# Antibody Fv mutations against a bacterial FeoA-like protein

The target is a bacterial ferrous iron transporter FeoA-like domain-containing protein.

Target sequence: MNTNSNKTLADLKSGEEAIIAGISGDIKLKRRLSALGLVNGVKIVLGQTAPLGDPRTYNILDYTLSLRNEEARLVRLQSS

Starting Fv, numbered sequentially along each chain: VH: QITLKESGPTLVKPTQTLTLTCTVSGFSLSQAIVHWIRQPPGKALEWLGVIFQRGRKTYNAAFMSRLTITKDNSKNQVVLTMNNMDPVDTATYYCARLNESAISFEYWGQGTLVTVSS VL: DIQMTQSPSSLSASVGDRVTITCKASQDNGYQLAWYQQKPGKAPKLLIYDISDRFTGVPDRFSGSGYGTDFTFTISSLQPEDIATYFCQQIYQFRVTFGQGTKLEIK

Predicted structure:
Amino acid sequence: MNTNSNKTLADLKSGEEAIIAGISGDIKLKRRLSALGLVNGVKIVLGQTAPLGDPRTYNILDYTLSLRNEEARLVRLQSS
Amino acid sequence: QITLKESGPTLVKPTQTLTLTCTVSGFSLSQAIVHWIRQPPGKALEWLGVIFQRGRKTYNAAFMSRLTITKDNSKNQVVLTMNNMDPVDTATYYCARLNESAISFEYWGQGTLVTVSS
Amino acid sequence: DIQMTQSPSSLSASVGDRVTITCKASQDNGYQLAWYQQKPGKAPKLLIYDISDRFTGVPDRFSGSGYGTDFTFTISSLQPEDIATYFCQQIYQFRVTFGQGTKLEIK
């Protein structure tokens, strides 16, 4: 649950890490991102950003994932 | 053009160790997620395990005691090692690359049949 | 572990027929669901991903539908080149299970 902010994955800065709180959006998006392991409690770190600012890569413990900013804005982060 | 190709022995005796190499081309192995999957003759596909871009692995629990997956990004190779082979391990072995957007296997090797017999 | 039960195990149909194959998952963990075609001696070919989305280059006679644990794969008008085995696949957090396959023959 996101308790103190509207911070999303799209708000991360270079090298910044966070813990996923959940996914906003329809059931199809939730299932897709859950299948990729983006679930509550998982640590995630911003990696590389494409020259135009989109897409961006994210490092999750087991792999690196590329997300469009429109998808990343739907991934909520836990408060520090 | 993206390709994966499995190579290694086609005949292995019981108790021996199988080593198969998946050689990839047309993409950077450091940016890919590669799985090993096998298919016993006339039976369903069985997932064996996965090696991620950064080299971490996850194995099917049924095989993890005798299965190792490794890779060498500079050689474009993913290697499957399976100890203590038995005739029930006779199968066509595939490596496959996950398409991250589809979360499905877009690219497969042609497969290699490994027969385990005396 | 999620089990995928596919039916029928085999089926014979005529060119032009509508063909339907089903997969049932033992539970709904939030997995993704795909369908593959496999011809004898060949590697599987991806047809449908994310339950209903056709992969690039796949003819529009191939479709998928379903929700929860019940999924359907359909060929709207069977063609001679569609003789193959078809199977579903679930994936959840990169762990994979396949259906046992449906062998499709042309009369």

All structures and binding outcomes here are computed rather than measured, with comparisons drawn from a model's scoring of the interface.

## Heavy CDR-H2 and the light-chain loops

The first mutant combines heavy Gln53→Ser, light Tyr31→Phe and light Ile91→Leu, and predicted affinity increases. Heavy Ser53 gives up contact with target Tyr63 and hydrogen-bonds to the target backbone at Asp62 instead of Thr64, as heavy Arg54 also gains a backbone bond to Asp62. Light Leu91 rests against target Ala35, which isoleucine only grazed, while light Phe31 keeps its backbone bond to target Arg31. A closer fit in either region may contribute. This becomes the parent sequence.

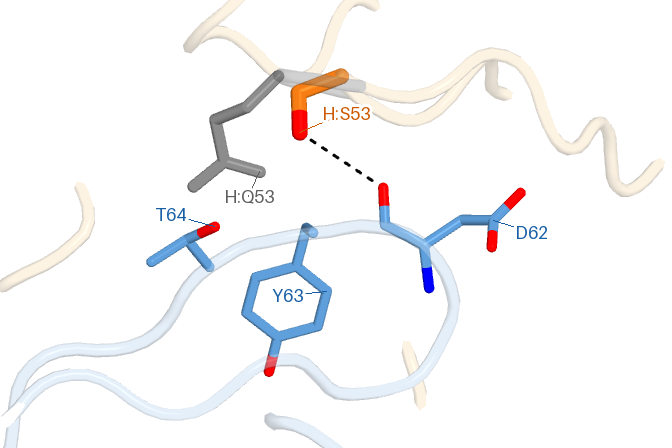
Heavy Gln53→Ser, with the old side chain gray, the new one orange, and target Asp62, Tyr63 and Thr64 blue. These views use one predicted model apiece and draw its polar contacts as dashes; the text goes by what most predictions agree on, which may be fewer bonds.

Light Leu91→Phe with light Tyr92→His leaves predicted affinity about level. The new rings still lie against target Ala35 and Ser34 respectively, suggesting that this helical surface accepts several shapes. Neither mutation is kept.

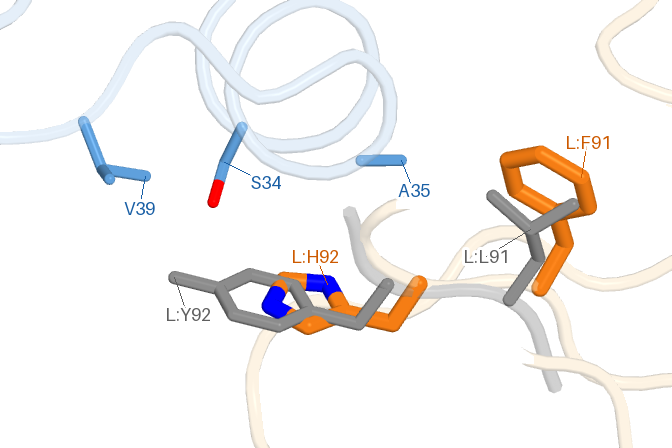
Light Leu91→Phe and Tyr92→His beside target Ser34, Ala35 and Val39.

Heavy Arg54→Gly, Arg56→Lys and Ser101→Gly together roughly tie with the parent sequence, which stays. Heavy Gly54 loses arginine's hydrogen bonds to target Asn59 and Thr64, but backbone bonds to target Asp62 persist and heavy Gly55 adds another, perhaps compensating. Heavy residue 101 remains marginal.

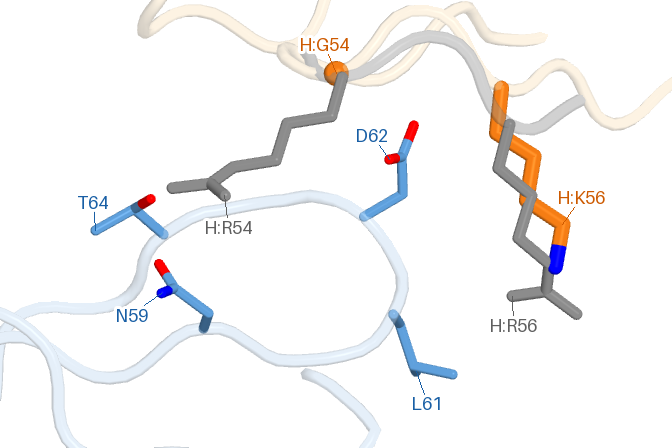
Heavy Arg54→Gly and Arg56→Lys near target Asn59, Asp62 and Thr64.

With light Gln32→Thr and Gln93→Arg, the mutant comes out behind in the prediction. The shorter light Thr32 only skims target Ala35, and light Arg93 keeps its backbone bond to that alanine but leaves target Val39. Reduced packing may explain the decline, as may added positive charge near a basic helix.

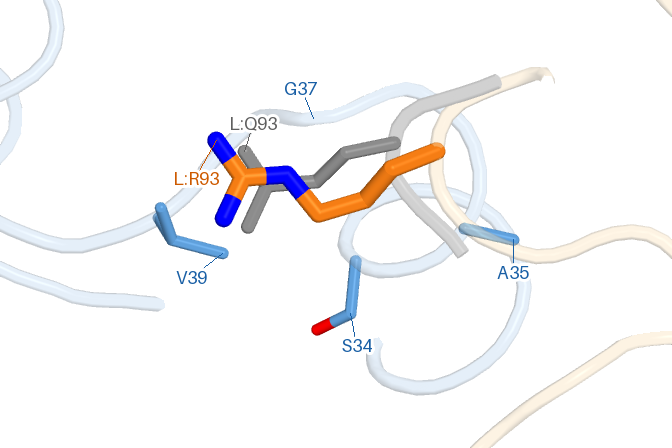
Light Gln93→Arg with target Ser34, Ala35 and Val39.

Light Phe31→Glu plus light Phe94→Trp makes a far poorer predicted binder. In the parent sequence, light Phe31 bonds through its backbone to target Arg31, and light Phe94 nestles against target Leu36 and Tyr63. The mutant cannot be placed reliably, so its contacts offer no explanation.

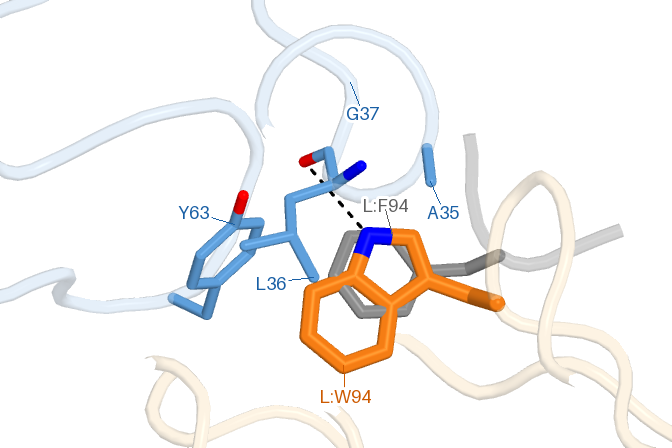
Light Phe94→Trp with target Leu36 and Tyr63.

Predicted affinity decreases sharply with heavy Arg56→Lys and light Phe94→Asn. Light Asn94 still reaches target Leu36 and Tyr63, but a small polar amide probably suits this hydrophobic patch less than a phenyl ring. Meanwhile, heavy residues 53, 54 and 56 lose their hydrogen bonds to target Asp62.

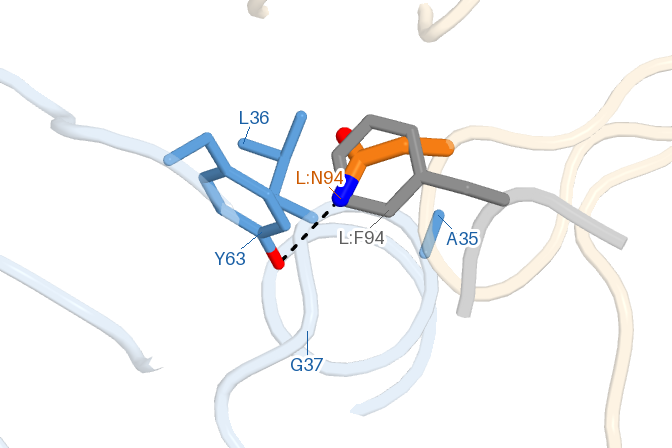
Light Phe94→Asn beside target Ala35, Leu36 and Tyr63.

The mutant bearing heavy Phe52→Ser, heavy Gly55→Arg and light Gly30→Met is markedly inferior by the score. Heavy Ser52 trades aromatic contact with target Asp62 and Tyr63 for a hydrogen bond to the Asp62 backbone, and heavy Ile33 also leaves that tyrosine. Heavy Arg55 finds no lasting partner. Light Met30 reaches target Ile27 and Arg31, apparently too little to offset those losses.

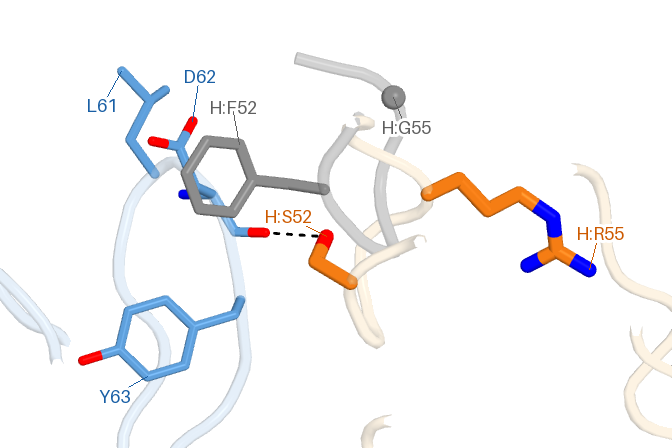
Heavy Phe52→Ser and Gly55→Arg near target Leu61, Asp62 and Tyr63.

Light Phe31→Leu and Asp50→Ser put the mutant far behind in the prediction. Light Leu31 loses the backbone bond to target Arg31, and neutral light Ser50 cannot replace aspartate's salt bridge with target Lys28. Both losses plausibly loosen the hold on this positively charged helix.

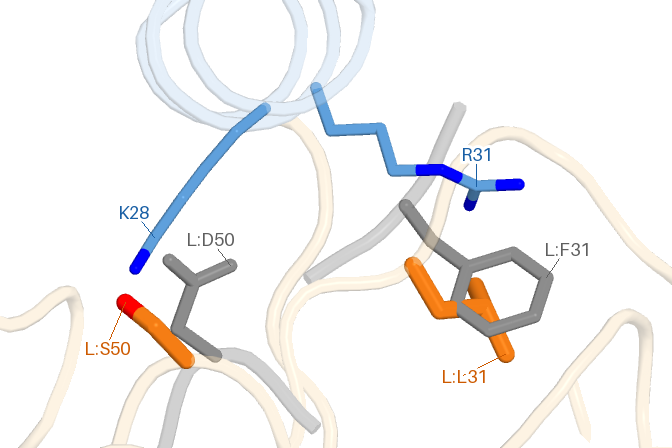
Light Asp50→Ser and Phe31→Leu with target Lys28 and Arg31.

## Light CDR-L3 and heavy CDR-H2 around target Ala35 and Tyr63

Pairing light Leu91→Val with light Phe94→Thr greatly decreases predicted affinity. The original side chains cover target Ala35, Leu36 and Tyr63. Shorter, beta-branched replacements might leave that surface underfilled, though there is no dependable model of the complex to check.

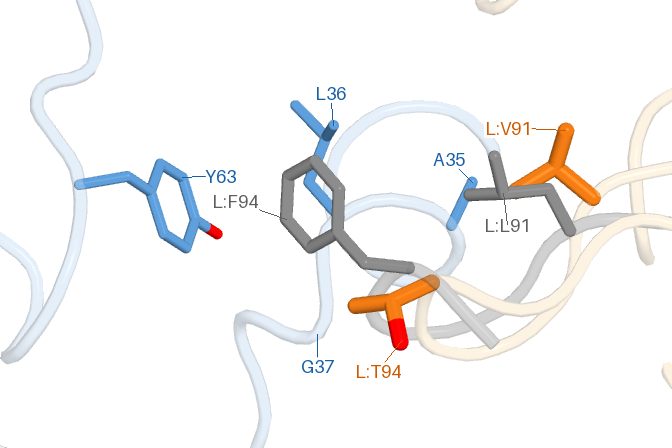
Light Leu91→Val and Phe94→Thr with target Ala35, Leu36 and Tyr63.

Heavy Arg54→Gln with light Phe94→Met is much inferior by the score. Heavy Gln54 keeps bonds to target Asp62 and Thr64 but loses target Asn59, and heavy Phe52 and Ser53 lose contacts with Asp62. Light Met94 still meets target Leu36 and Tyr63, although a flexible chain may substitute poorly for a flat ring.

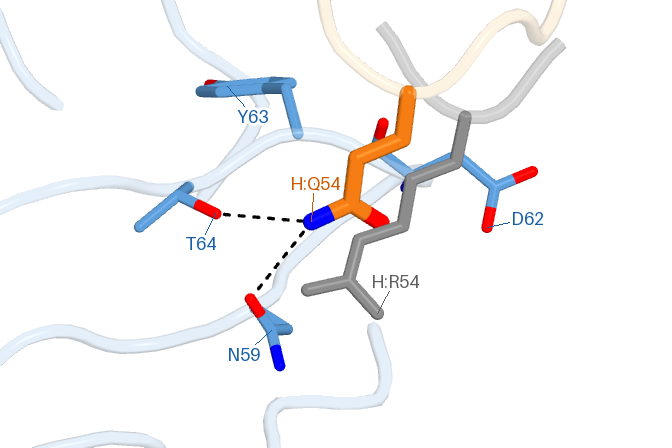
Heavy Arg54→Gln among target Asn59, Asp62, Tyr63 and Thor64.

Heavy Arg56→Gly and light Phe94→Tyr yield a poorer predicted binder. Light Tyr94 preserves the ring's contacts and adds a hydrogen bond to target Tyr63. However, heavy Gly56 nearly disengages from target Asp62, and heavy Ser53 loses its bond there. Those losses, or the cost of burying a hydroxyl, may outweigh the gain.

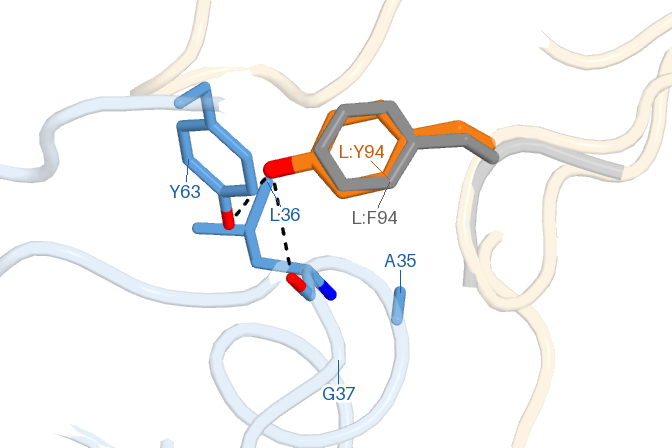
Light Phe94→Tyr beside target Leu36 and Tyr63.

When heavy Arg54→Tyr accompanies the reversion light Leu91→Ile, predicted affinity decreases steeply. Heavy Tyr54 retains the hydrogen bonds but lacks the charge, and leans on target Tyr63 instead of Asn59. Light Ile91 again scarcely reaches target Ala35. Either the bulky ring or the looser fit could be responsible.

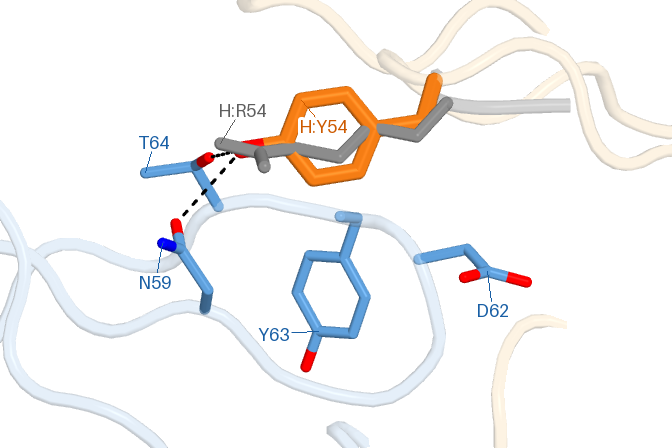
Heavy Arg54→Tyr among target Asn59, Asp62, Tyr63 and Thor64.

## Heavy CDR-H3 and neighbouring loops

Heavy Phe52→Leu with heavy Ile103→Val comes out ahead in the prediction. Heavy Leu52 stays on target Tyr63 while releasing Asp62, and heavy Val103 preserves contact with target Arg32 and Leu36. Heavy Arg56 gains a salt bridge to target Asp62 and heavy Glu100 a backbone bond to target Arg32, though heavy Arg54 loses its bond to target Thr64. Smaller hydrophobic side chains may let the loops settle better. Both mutations enter the parent sequence.

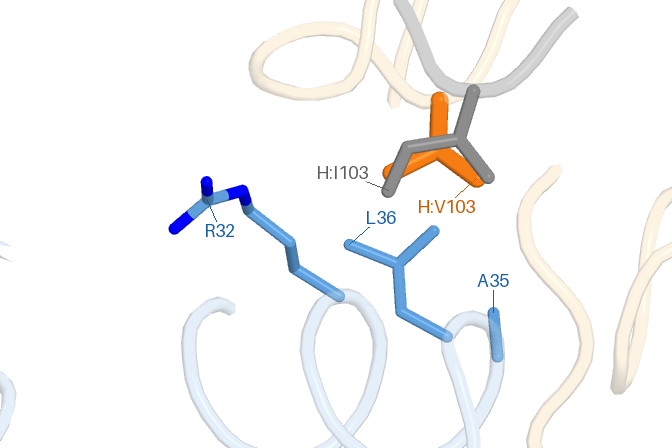
Heavy Ile103→Val beside target Arg32, Ala35 and Leu36.

Adding heavy Glu100→Leu and light Gly30→Asp gives a better predicted binder. Heavy Leu100 keeps the backbone bond to target Arg32 and adds nonpolar contact with target Leu36. Light Asp30 lies against target Arg31, which glycine hardly reached. Each seems to match its surroundings, hydrophobic by leucine and acidic by arginine, but their contributions cannot be separated. Both are carried forward.

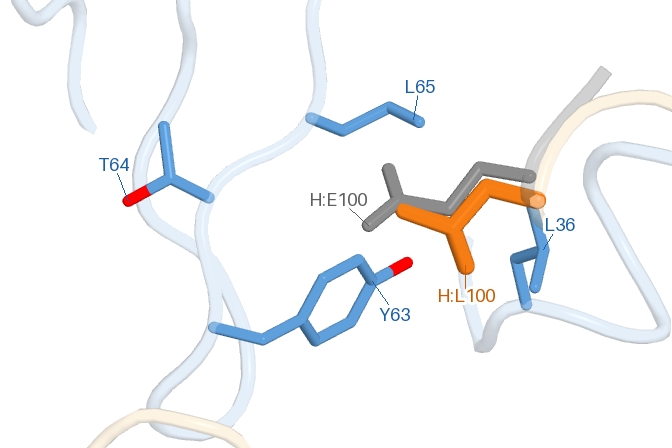
Heavy Glu100→Leu with target Leu36, Tyr63, Thr64 and Leu65.

Heavy Ile33→Tyr plus heavy Leu100→Ser falls far behind this parent sequence in the prediction. Heavy Tyr33 still touches target Tyr63, and heavy Ser100 retains the backbone bond, but heavy residues 100 and 103 both lose target Leu36. Thinner hydrophobic cover is a plausible cause, as is crowding by the new tyrosine.

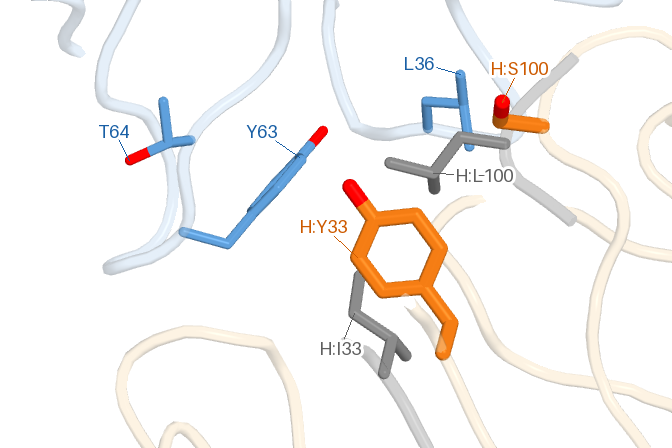
Heavy Leu100→Ser and Ile33→Tyr near target Leu36, Tyr63 and Thor64.

## The light chain along the target helix

Light Gln32→Thr and Val96→Ala leave predicted affinity essentially unchanged and are not kept. Light Thr32 holds target Arg31 but releases target Arg32 and Ala35, while light residue 96 has no consistent contact in either form. New interactions, including a salt bridge from light Asp30 to target Lys30, may balance the loss.

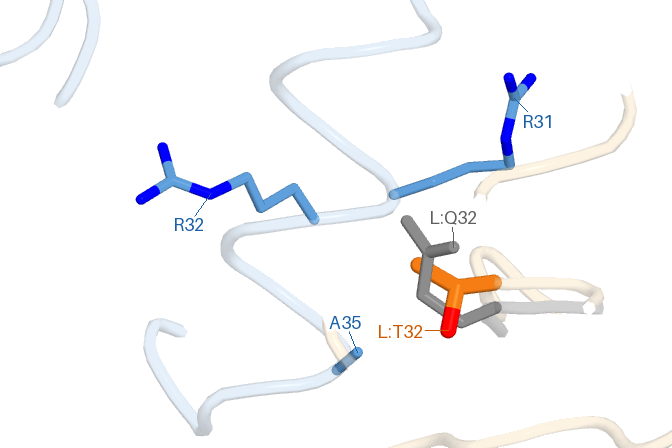
Light Gln32→Thr beside target Arg31, Arg32 and Ala35.

The combination of heavy Gly55→Lys and light Phe94→Trp is far inferior by the score. Light Trp94 keeps phenylalanine's contacts and adds a hydrogen bond to the backbone of target Leu36. Yet heavy Lys55 finds no stable partner, and heavy Leu52 loses target Leu61 and Tyr63. The larger ring or the loss of glycine's flexibility may displace CDR-H2.

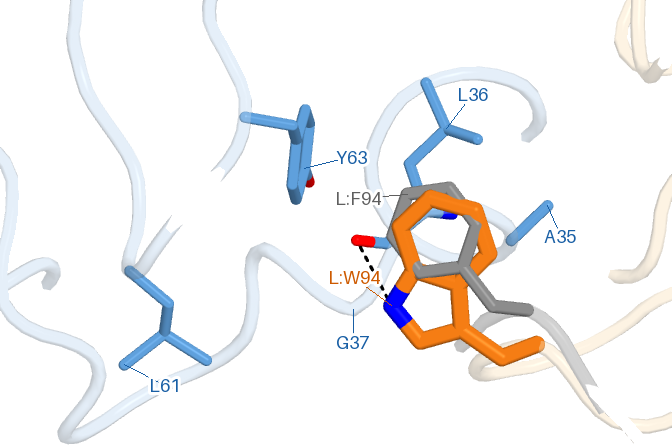
Light Phe94→Trp with target Leu36, Leu61 and Tyr63.

Heavy Leu98→Asp, light Asp53→Asn and light Tyr92→Gly produce a much poorer predicted binder. They put a charge near hydrophobic target Leu36, neutralize a salt-bridge partner of target Lys28, and remove the ring covering target Ser34. Any could be costly, but the modelled complex is too uncertain to tell.

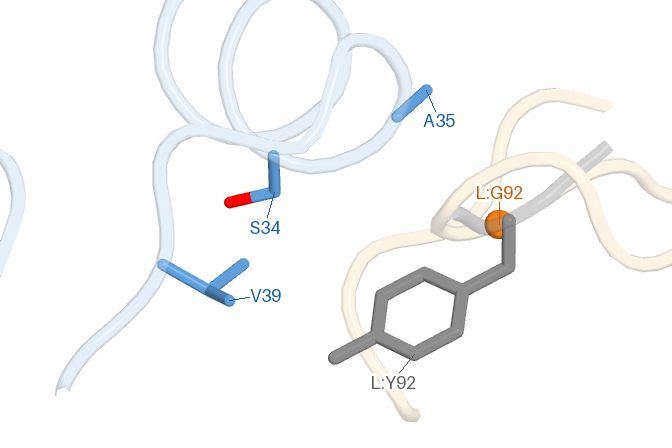
Light Tyr92→Gly with target Ser34, Ala35 and Val39.

## The whole interface

The best design carries heavy Phe52→Leu, Gln53→Ser, Glu100→Leu and Ile103→Val, with light Gly30→Asp, Tyr31→Phe and Ile91→Leu. It is a far better predicted binder than the starting Fv, and its interface is modelled with confidence.

Final sequence: VH: QITLKESGPTLVKPTQTLTLTCTVSGFSLSQAIVHWIRQPPGKALEWLGVILSRGRKTYNAAFMSRLTITKDNSKNQVVLTMNNMDPVDTATYYCARLNLSAVSFEYWGQGTLVTVSS VL: DIQMTQSPSSLSASVGDRVTITCKASQDNDFQLAWYQQKPGKAPKLLIYDISDRFTGVPDRFSGSGYGTDFTFTISSLQPEDIATYFCQQLYQFRVTFGQGTKLEIK

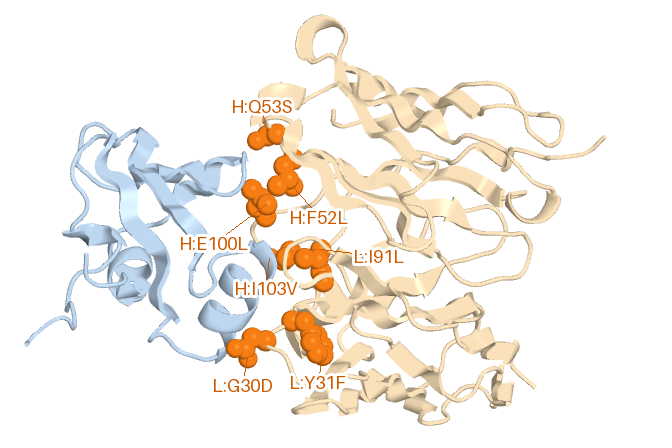
The final complex, with the target pale blue, the binder pale orange, and side chains that differ from the start as orange spheres.

Because mutations always come in groups, preferences at single positions are inferences. The predictions favor closely fitted hydrophobic cover over target Leu36 and Tyr63. Light Phe94 touches both, and every mutant replacing it falls behind. Around it, they favor aliphatic side chains: heavy Ile33, Leu52, Leu100 and Val103, with light Leu91 on target Ala35.

They also favor acidic residues at light 30, 50 and 53, facing target Lys28 and Arg31. Backbone hydrogen bonds join light Gln93 and Phe94 to target Ala35, and heavy Arg54 to target Asp62, where the arginine side chain itself appears dispensable.

The predictions argue against small polar residues at heavy 52 and 100, long basic residues in place of heavy Gly55, beta-branching at light 91, and removing the acids that face target Lys28. An extra hydrogen bond from light 94 does not appear to justify giving up phenylalanine.